Student: How does a nanobody grip a site where exposed strands mix greasy side chains with polar backbone, and charged loops lie alongside? The target is the S4 RNA-binding domain of Streptococcus pneumoniae tyrosine--tRNA ligase.

Target sequence: NNIVELLVSSGIVNSKRQAREDVQNGAIYVNGDRIQDLDYVLSDADKLENELTVIRRGKKKYFVLTY

Starting nanobody: EVQLVESGGGVVQPGGSLRLSCAASGFTRLPLNMYWYRQAAGIERELIASIDVFGDTDYVDSVKGRFTISRDNSENTMYLQMNSLRAEDTGLYYCARPVIRRGKIVTIDDDSEFYWGQGTLVTVSS

The two are predicted to dock like this:
């Protein structure tokens, strides 16, 4: 449920270790906002038009979660 | 159903400028990542410029400083301003927008499914 678990369960990152590193290093953006809190939990505020969340990993990798 | 229509191509001399447009209809309500690709004769289509849902842009090195991607969300239109055109810029220019399907995580990368326009031809010749 937190950002680290989400990145792994969604397949965006292959391991919890790598996911923690990516978050701590500032490589993870949720709807354009850099997320560095390992315990961050997505909420309804992270849903654009209640339909989707856009996650960027690094500069060029985009992932769209749909609801 | 999404339709993408490119326009603005034409014949121009080296050093000249063109502005391409990509009009989108039939839609998502949200601005998504949008892309310009180009295809020279006999070569695979290449990505040249992108603008993300939040307005951040990226370019391949060969067009940096010469091309500018922009978007007008109120008109659902994307643009490519092309300056200092060179002969190697000749090709068919396509706009593209990712296919997003409900109930899935959609990865936007080289293997992504996209909606494509039919292309607009740019010819740079003296």
């Amino acid at each position: 449920n937190n950002i680290v678990e989400l990145l792994v369960s969604s397949g965006i990152v292959n391991s919890k270790r790598q996911a923690r590193e990516d978050v701590q290093n500032g490589a993870i953006y949720v709807n354009g906002d850099r997320i560095q809190d390992l315990d961050y939990v997505l909420s309804d505020a992270d849903k654009l038009e209640n339909e989707l969340t856009v996650i960027r990993r690094g500069k060029k990798k985009y992932f769209v979660l749909t609801y | 159903e999404v339709q993408l229509v490119e326009s603005g191509g034409g014949v121009v001399q080296p050093g000249g400028s063109l502005r391409l447009s990509c009009a989108a209809s039939g839609f998502t309500r949200l601005p998504l990542n949008m892309y310009w690709y180009r295809q020279a004769a006999g070569i695979e289509r290449e990505l040249i410029a992108s603008i993300d849902v939040f307005g951040d842009t990226d370019y391949v090195d060969s067009v940096k400083g010469r091309f500018t991607i922009s978007r007008d969300n109120s008109e659902n239109t994307m643009y490519l301003q092309m300056n200092s055109l060179r002969a190697e810029d000749t090709g068919l220019y396509y706009c593209a927008r990712p296919v997003i399907r409900r109930g899935k995580i959609v990865t936007i990368d080289d293997d992504s499914e996209f909606y494509w326009g039919q292309g607009t031809l740019v010819t740079v010749s003296s």

Tutor: It has to match both shape and polarity. Here CDR3 pairs with the backbone of target Tyr62, Val64 and Thr66, while CDR1 and CDR2 cover neighbouring side chains. Every structure and binding outcome here is a prediction, with no measurement behind it. Numbering is sequential along each chain, and residues are the nanobody's unless assigned to the target.

Student: What does I100L+I105L+I108R do?

Tutor: Predicted binding is reduced, so the start remains the current lead. Ile100 touches target Val64, Ile105 target Ser10 and Leu65, and Ile108 target Tyr62 and Val64. The mutant cannot be placed reliably. Arginine may suit this greasy patch poorly, but its effect isn't isolated.

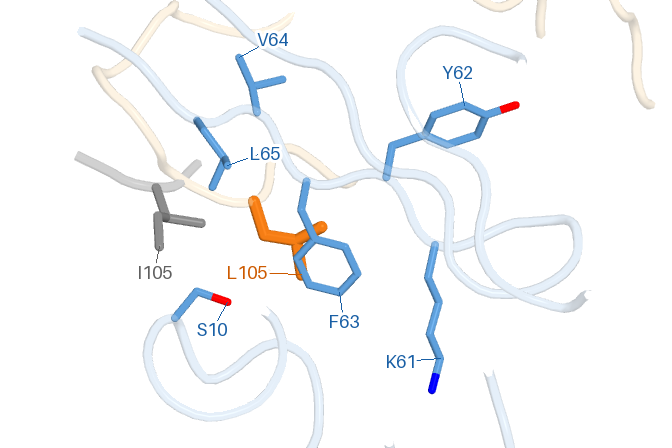
I105L on the lead's pose, old side chain gray and new orange, with target residues including Ser10, Phe63 and Leu65 in blue. Here and below, any dashes link polar atoms that lie close in one sampled model; the text follows the consensus of the predictions, so the two can differ.

Student: And N33T+D52S+F54L?

Tutor: This also reduces predicted binding, leaving no dependable pose. In the lead, Asn33 and Asp52 meet target Tyr62, Asp52 pairs with target Arg56, and Phe54 covers target Asn31 and Gly32. The replacements may fill that space less well.

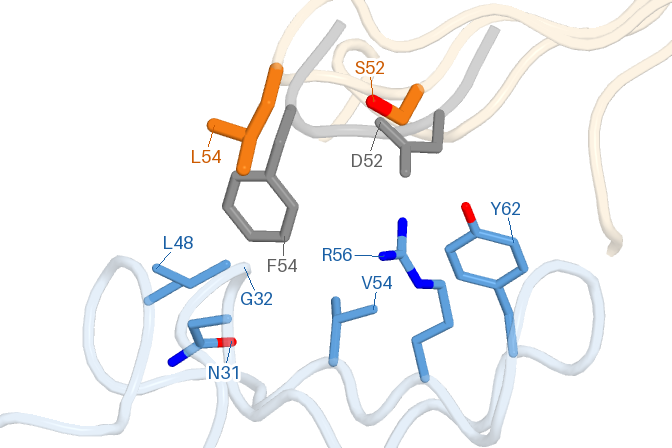
F54L and D52S on the lead's pose, near target Asn31, Arg56 and Tyr62.

Student: What about F54M+R102K?

Tutor: Predicted binding is unchanged, and the lead stays. Methionine, also hydrophobic, covers target Asn31 and Gly32 as phenylalanine does. Lys102 rests against target Tyr67, replacing arginine's hydrogen bond to that residue's backbone.

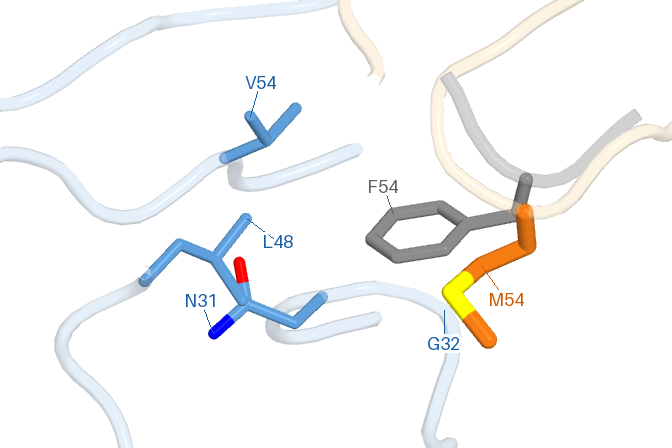
F54M beside target Asn31 and Gly32.

Student: How does I105V+V106T fare?

Tutor: Predicted binding is improved, making this the current lead. Val105 keeps target Ser10 and Leu65 and adds target Phe63, while Thr106 preserves the backbone bond to target Val64. Both are beta-branched, which suits a strand. Valine may fit more snugly, though either swap could be responsible.

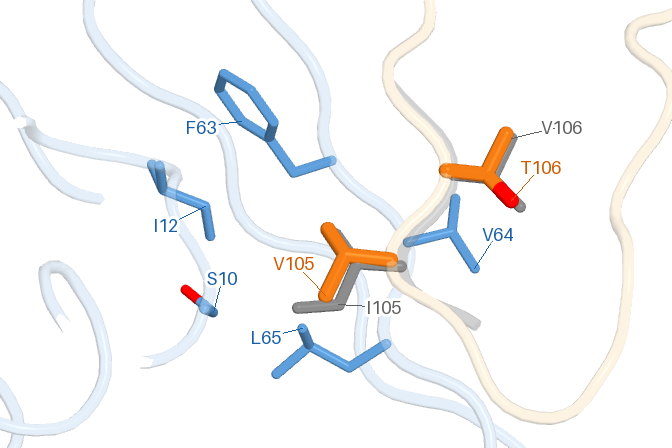
I105V+V106T with target Ser10, Phe63, Val64 and Leu65.

Student: What comes of R102P+S112V?

Tutor: Predicted binding holds level, and neither swap is kept. Position 102 only grazes target Thr66 either way, and 112 makes no lasting contact, which probably explains the tolerance.

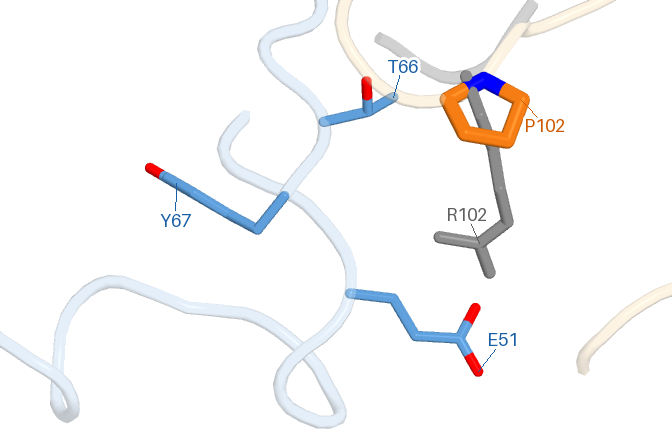
R102P near target Glu51, Thr66 and Tyr67.

Student: And D58A+R101K?

Tutor: Again predicted binding is unchanged, so the lead stands. Alanine gives up Asp58's salt bridge to target Lys60, suggesting that this pair contributes little. Position 101 still just brushes target Thr66.

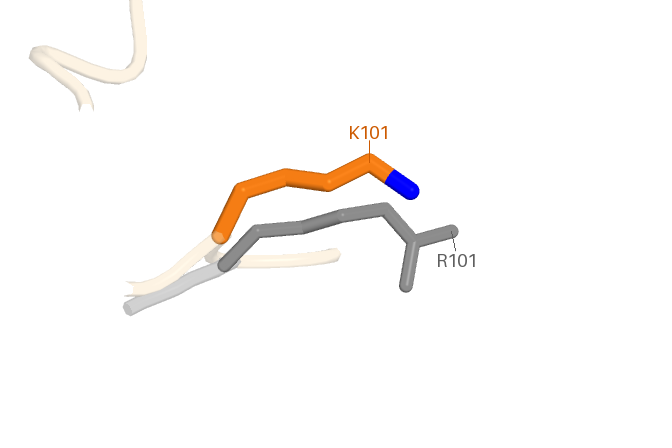
R101K, with no target residue close enough to draw.

Student: What happens with K104S+T107P?

Tutor: Predicted binding is greatly improved, and this becomes the current lead. Ser104 loses a backbone hydrogen bond to target Thr66, while Pro107 lies against target Phe63 as threonine does. Nearby, Val105 gains target Ile12, Ile108 target Phe63, and Asp109 target Lys61, although the salt bridges to target Arg56 disappear. Proline's restricted backbone may settle CDR3 into a closer fit, but the swaps aren't separated.

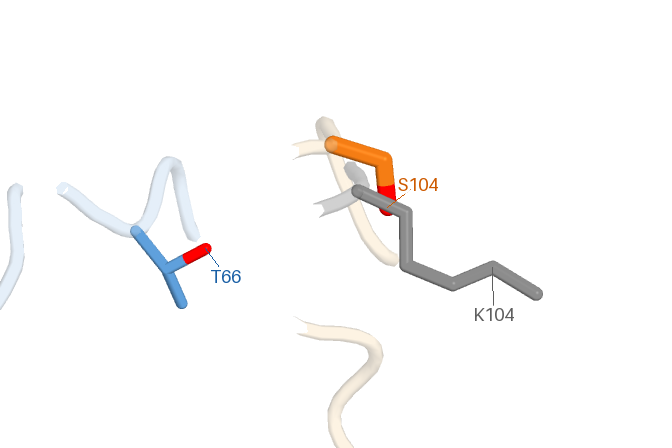
K104S beside target Thr66.

Student: How about L32M+I100E+D109W?

Tutor: Predicted binding is sharply reduced, with no trustworthy pose. In the lead, Leu32 touches target Leu52, Ile100 target Val64, and Asp109 hydrogen-bonds to the backbone of target Tyr62. A charge beside valine, or a bulky ring replacing aspartate, could each be costly.

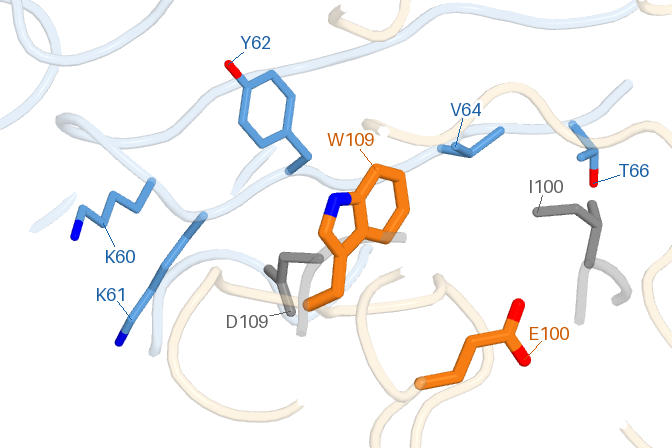
D109W and I100E near target Lys61, Tyr62 and Val64.

Student: What does L30V+F54N+D109Q give?

Tutor: A large reduction in predicted binding. Val30 still reaches target Glu49 and Leu52, but Asn54 only skims target Gly32. Gln109 loses hold of target Lys61 and Tyr62, and Asp111's salt bridge to that lysine goes too. Negative charge may matter there.

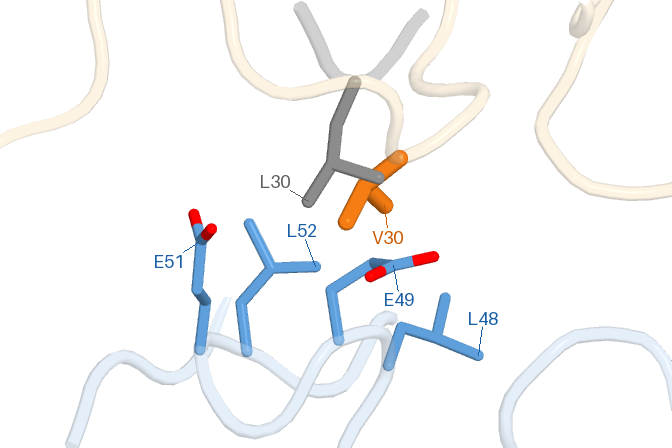
L30V among target Leu48, Glu49, Glu51 and Leu52.

Student: And N33W+F54N?

Tutor: Predicted binding is unchanged, so the mutant isn't adopted. Trp33 keeps target Tyr62 and adds target Val64. Asn54 leaves target Asn31 and Gly32 to hydrogen-bond with that tyrosine, as Asp52 lets go of it. Phe54 thus seems replaceable, at least alongside Trp33.

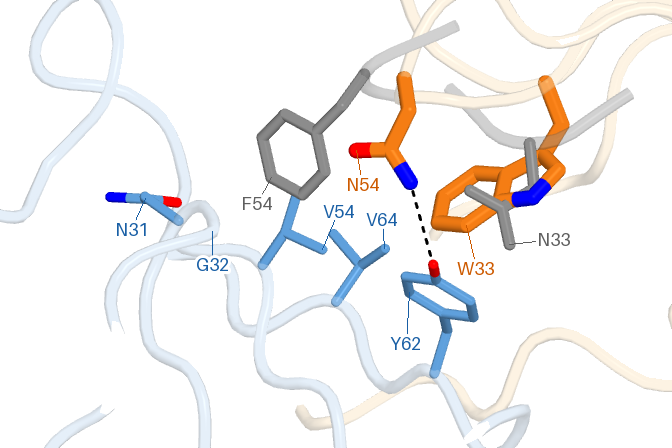
N33W+F54N with target Asn31, Gly32, Tyr62 and Val64.

Student: Where does F54Q+D109R land?

Tutor: Predicted binding is greatly reduced. Gln54 keeps target Gly32 but loses target Asn31. Arg109 makes no stable contact, and Asp111 again parts from target Lys61. Repulsion between arginine and that lysine is a plausible contributor.

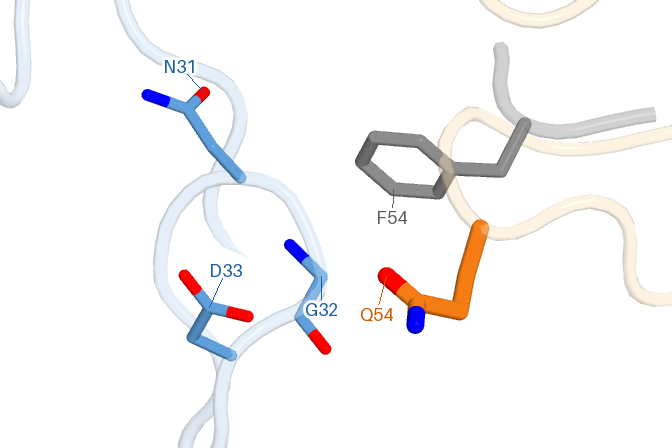
F54Q near target Asn31, Gly32 and Asp33.

Student: What about N33I+I100G+V105Y?

Tutor: It strongly reduces predicted binding, and the pose becomes uncertain. Isoleucine replaces a polar neighbour of target Tyr62, and glycine removes the side chain touching target Val64. Tyrosine may also overfill Val105's niche among target Ser10, Ile12, Phe63 and Leu65.

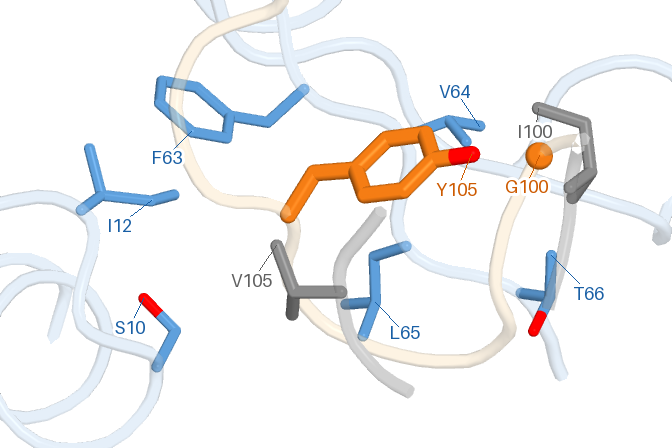
V105Y and I100G on the lead's pose, near target Ile12, Phe63, Val64 and Leu65.

Student: How does L30R+S104G+P107T compare?

Tutor: Predicted binding is reduced. Arg30 forms a salt bridge with target Glu49, Gly104 hydrogen-bonds to target Thr66, and Thr107 still meets target Phe63. However, Val105 loses target Ile12, and Ile108 loses target Phe63 and Val64. The new polar bonds apparently cannot make up for packing that proline may support.

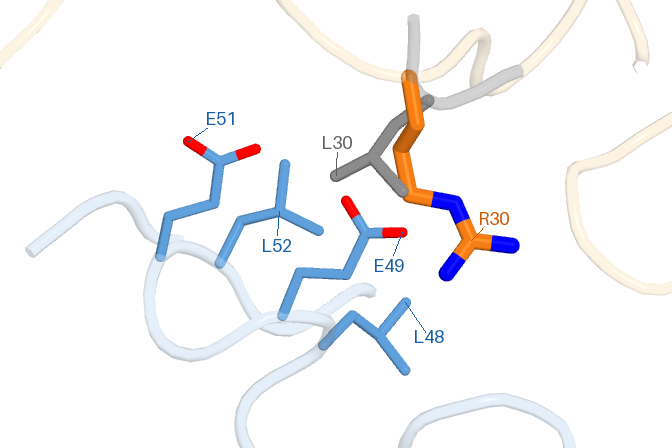
L30R beside target Glu49, Glu51 and Leu52.

Student: And L30I+P107E?

Tutor: Here too predicted binding is reduced. Ile30 stays on target Glu49 and Leu52, and Glu107 on target Phe63. Yet Ile108 leaves that ring, and Asp109 loses target Lys61 and its bond to target Tyr62, again suggesting that proline positions its neighbours.

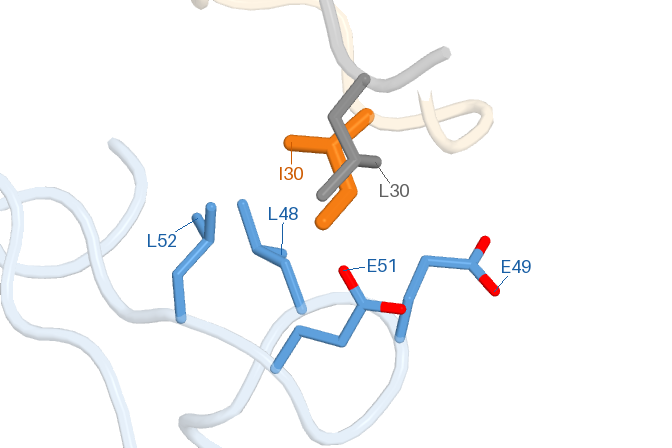
L30I with target Leu48, Glu49 and Leu52.

Student: What follows from D52M+P107V?

Tutor: Predicted binding is much reduced. Met52 touches target Tyr62 without aspartate's hydrogen bond. Val107 retains target Phe63, but Ile108 slips off it and Val105 loses target Ile12. Both loops may share the cost.

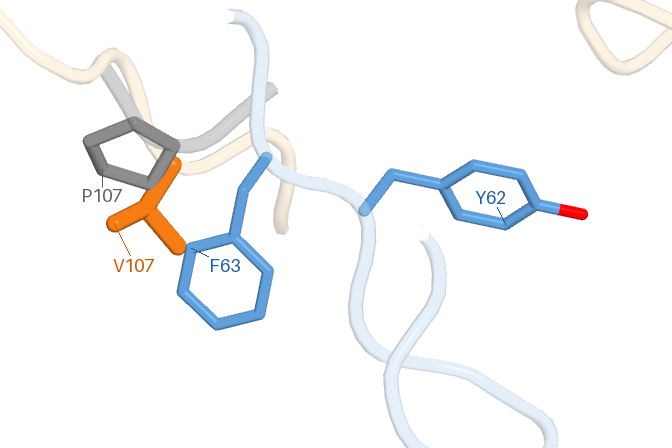
P107V beside target Tyr62 and Phe63.

Student: What does L30R+T57I+G103N do?

Tutor: It improves predicted binding and becomes the current lead. Arg30 keeps only target Glu49 from leucine's contacts, position 57 stays off the interface, and Asn103 retains the backbone bond to target Thr66. These contacts hardly explain the gain. It may be indirect, since Leu32 now reaches target Val64, Phe54 target Val54, and Ser104 bonds to target Thr66.

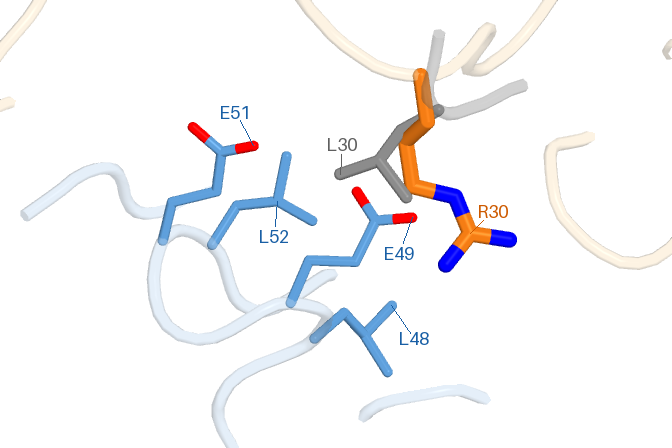
L30R among target Leu48, Glu49, Glu51 and Leu52.

Student: How about P31Y+F54L?

Tutor: Predicted binding is heavily reduced. Tyr31 gains target Leu48, but Arg30 and Leu32 lose their packing, perhaps because CDR1 changes shape without proline. Leu54 keeps target Asn31 while giving up target Gly32 and Val54.

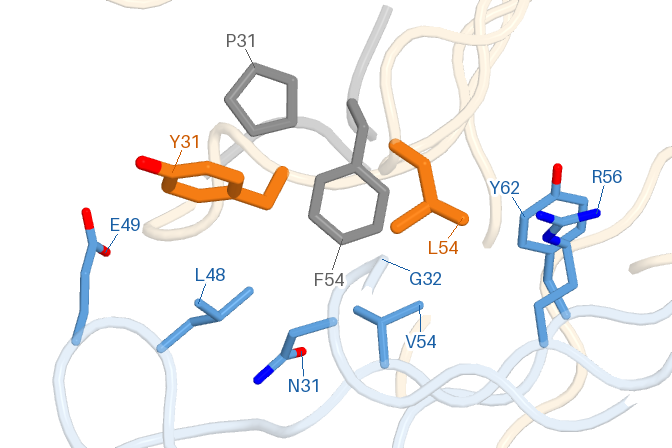
F54L and P31Y near target Asn31, Gly32, Leu48 and Val54.

Student: And D52H+I100L?

Tutor: Predicted binding is reduced. His52 contacts target Tyr62 without the hydrogen bond, Leu100 scarcely reaches target Val64, and Arg30 and Leu32 again lose their packing. Similar chemistry at 100 may not be enough when the branching differs.

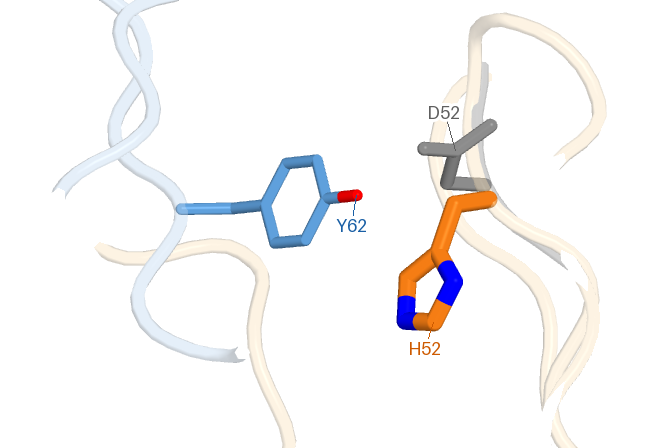
D52H beside target Tyr62.

Student: Which design comes out best overall?

Tutor: The one carrying L30R+T57I+G103N+K104S+I105V+V106T+T107P. Its predicted binding is greatly improved over the start, and its interface is modelled with confidence.

Final sequence: EVQLVESGGGVVQPGGSLRLSCAASGFTRRPLNMYWYRQAAGIERELIASIDVFGDIDYVDSVKGRFTISRDNSENTMYLQMNSLRAEDTGLYYCARPVIRRNSVTPIDDDSEFYWGQGTLVTVSS

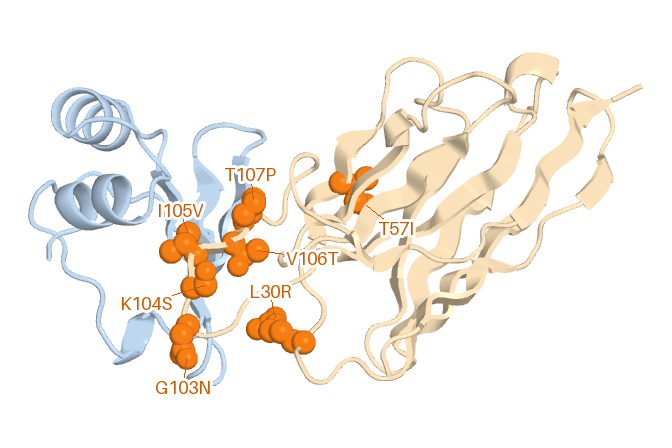
The whole final complex, target pale blue and binder pale orange, with side chains that differ from the start as orange spheres.

Student: So what does this target want from a binder?

Tutor: The predictions favor a CDR3 whose backbone at 104, 106 and 108 pairs with target Thr66, Val64 and Tyr62. Around that, they favor compact hydrophobic side chains: Ile100 on target Val64, Val105 beside target Ile12 and Leu65, and Pro107 and Ile108 on target Phe63. Aspartates suit 52 and 109, bonding to the side chain and backbone of target Tyr62 respectively. Leu32 and Phe54 supply flanking packing, with some latitude at 54.

Since swaps come in groups, individual preferences remain inferences. Still, the predictions argue against replacing Ile100, Pro107 or Asp109, putting a large ring at 105, or trading close packing along the target strand for peripheral salt bridges.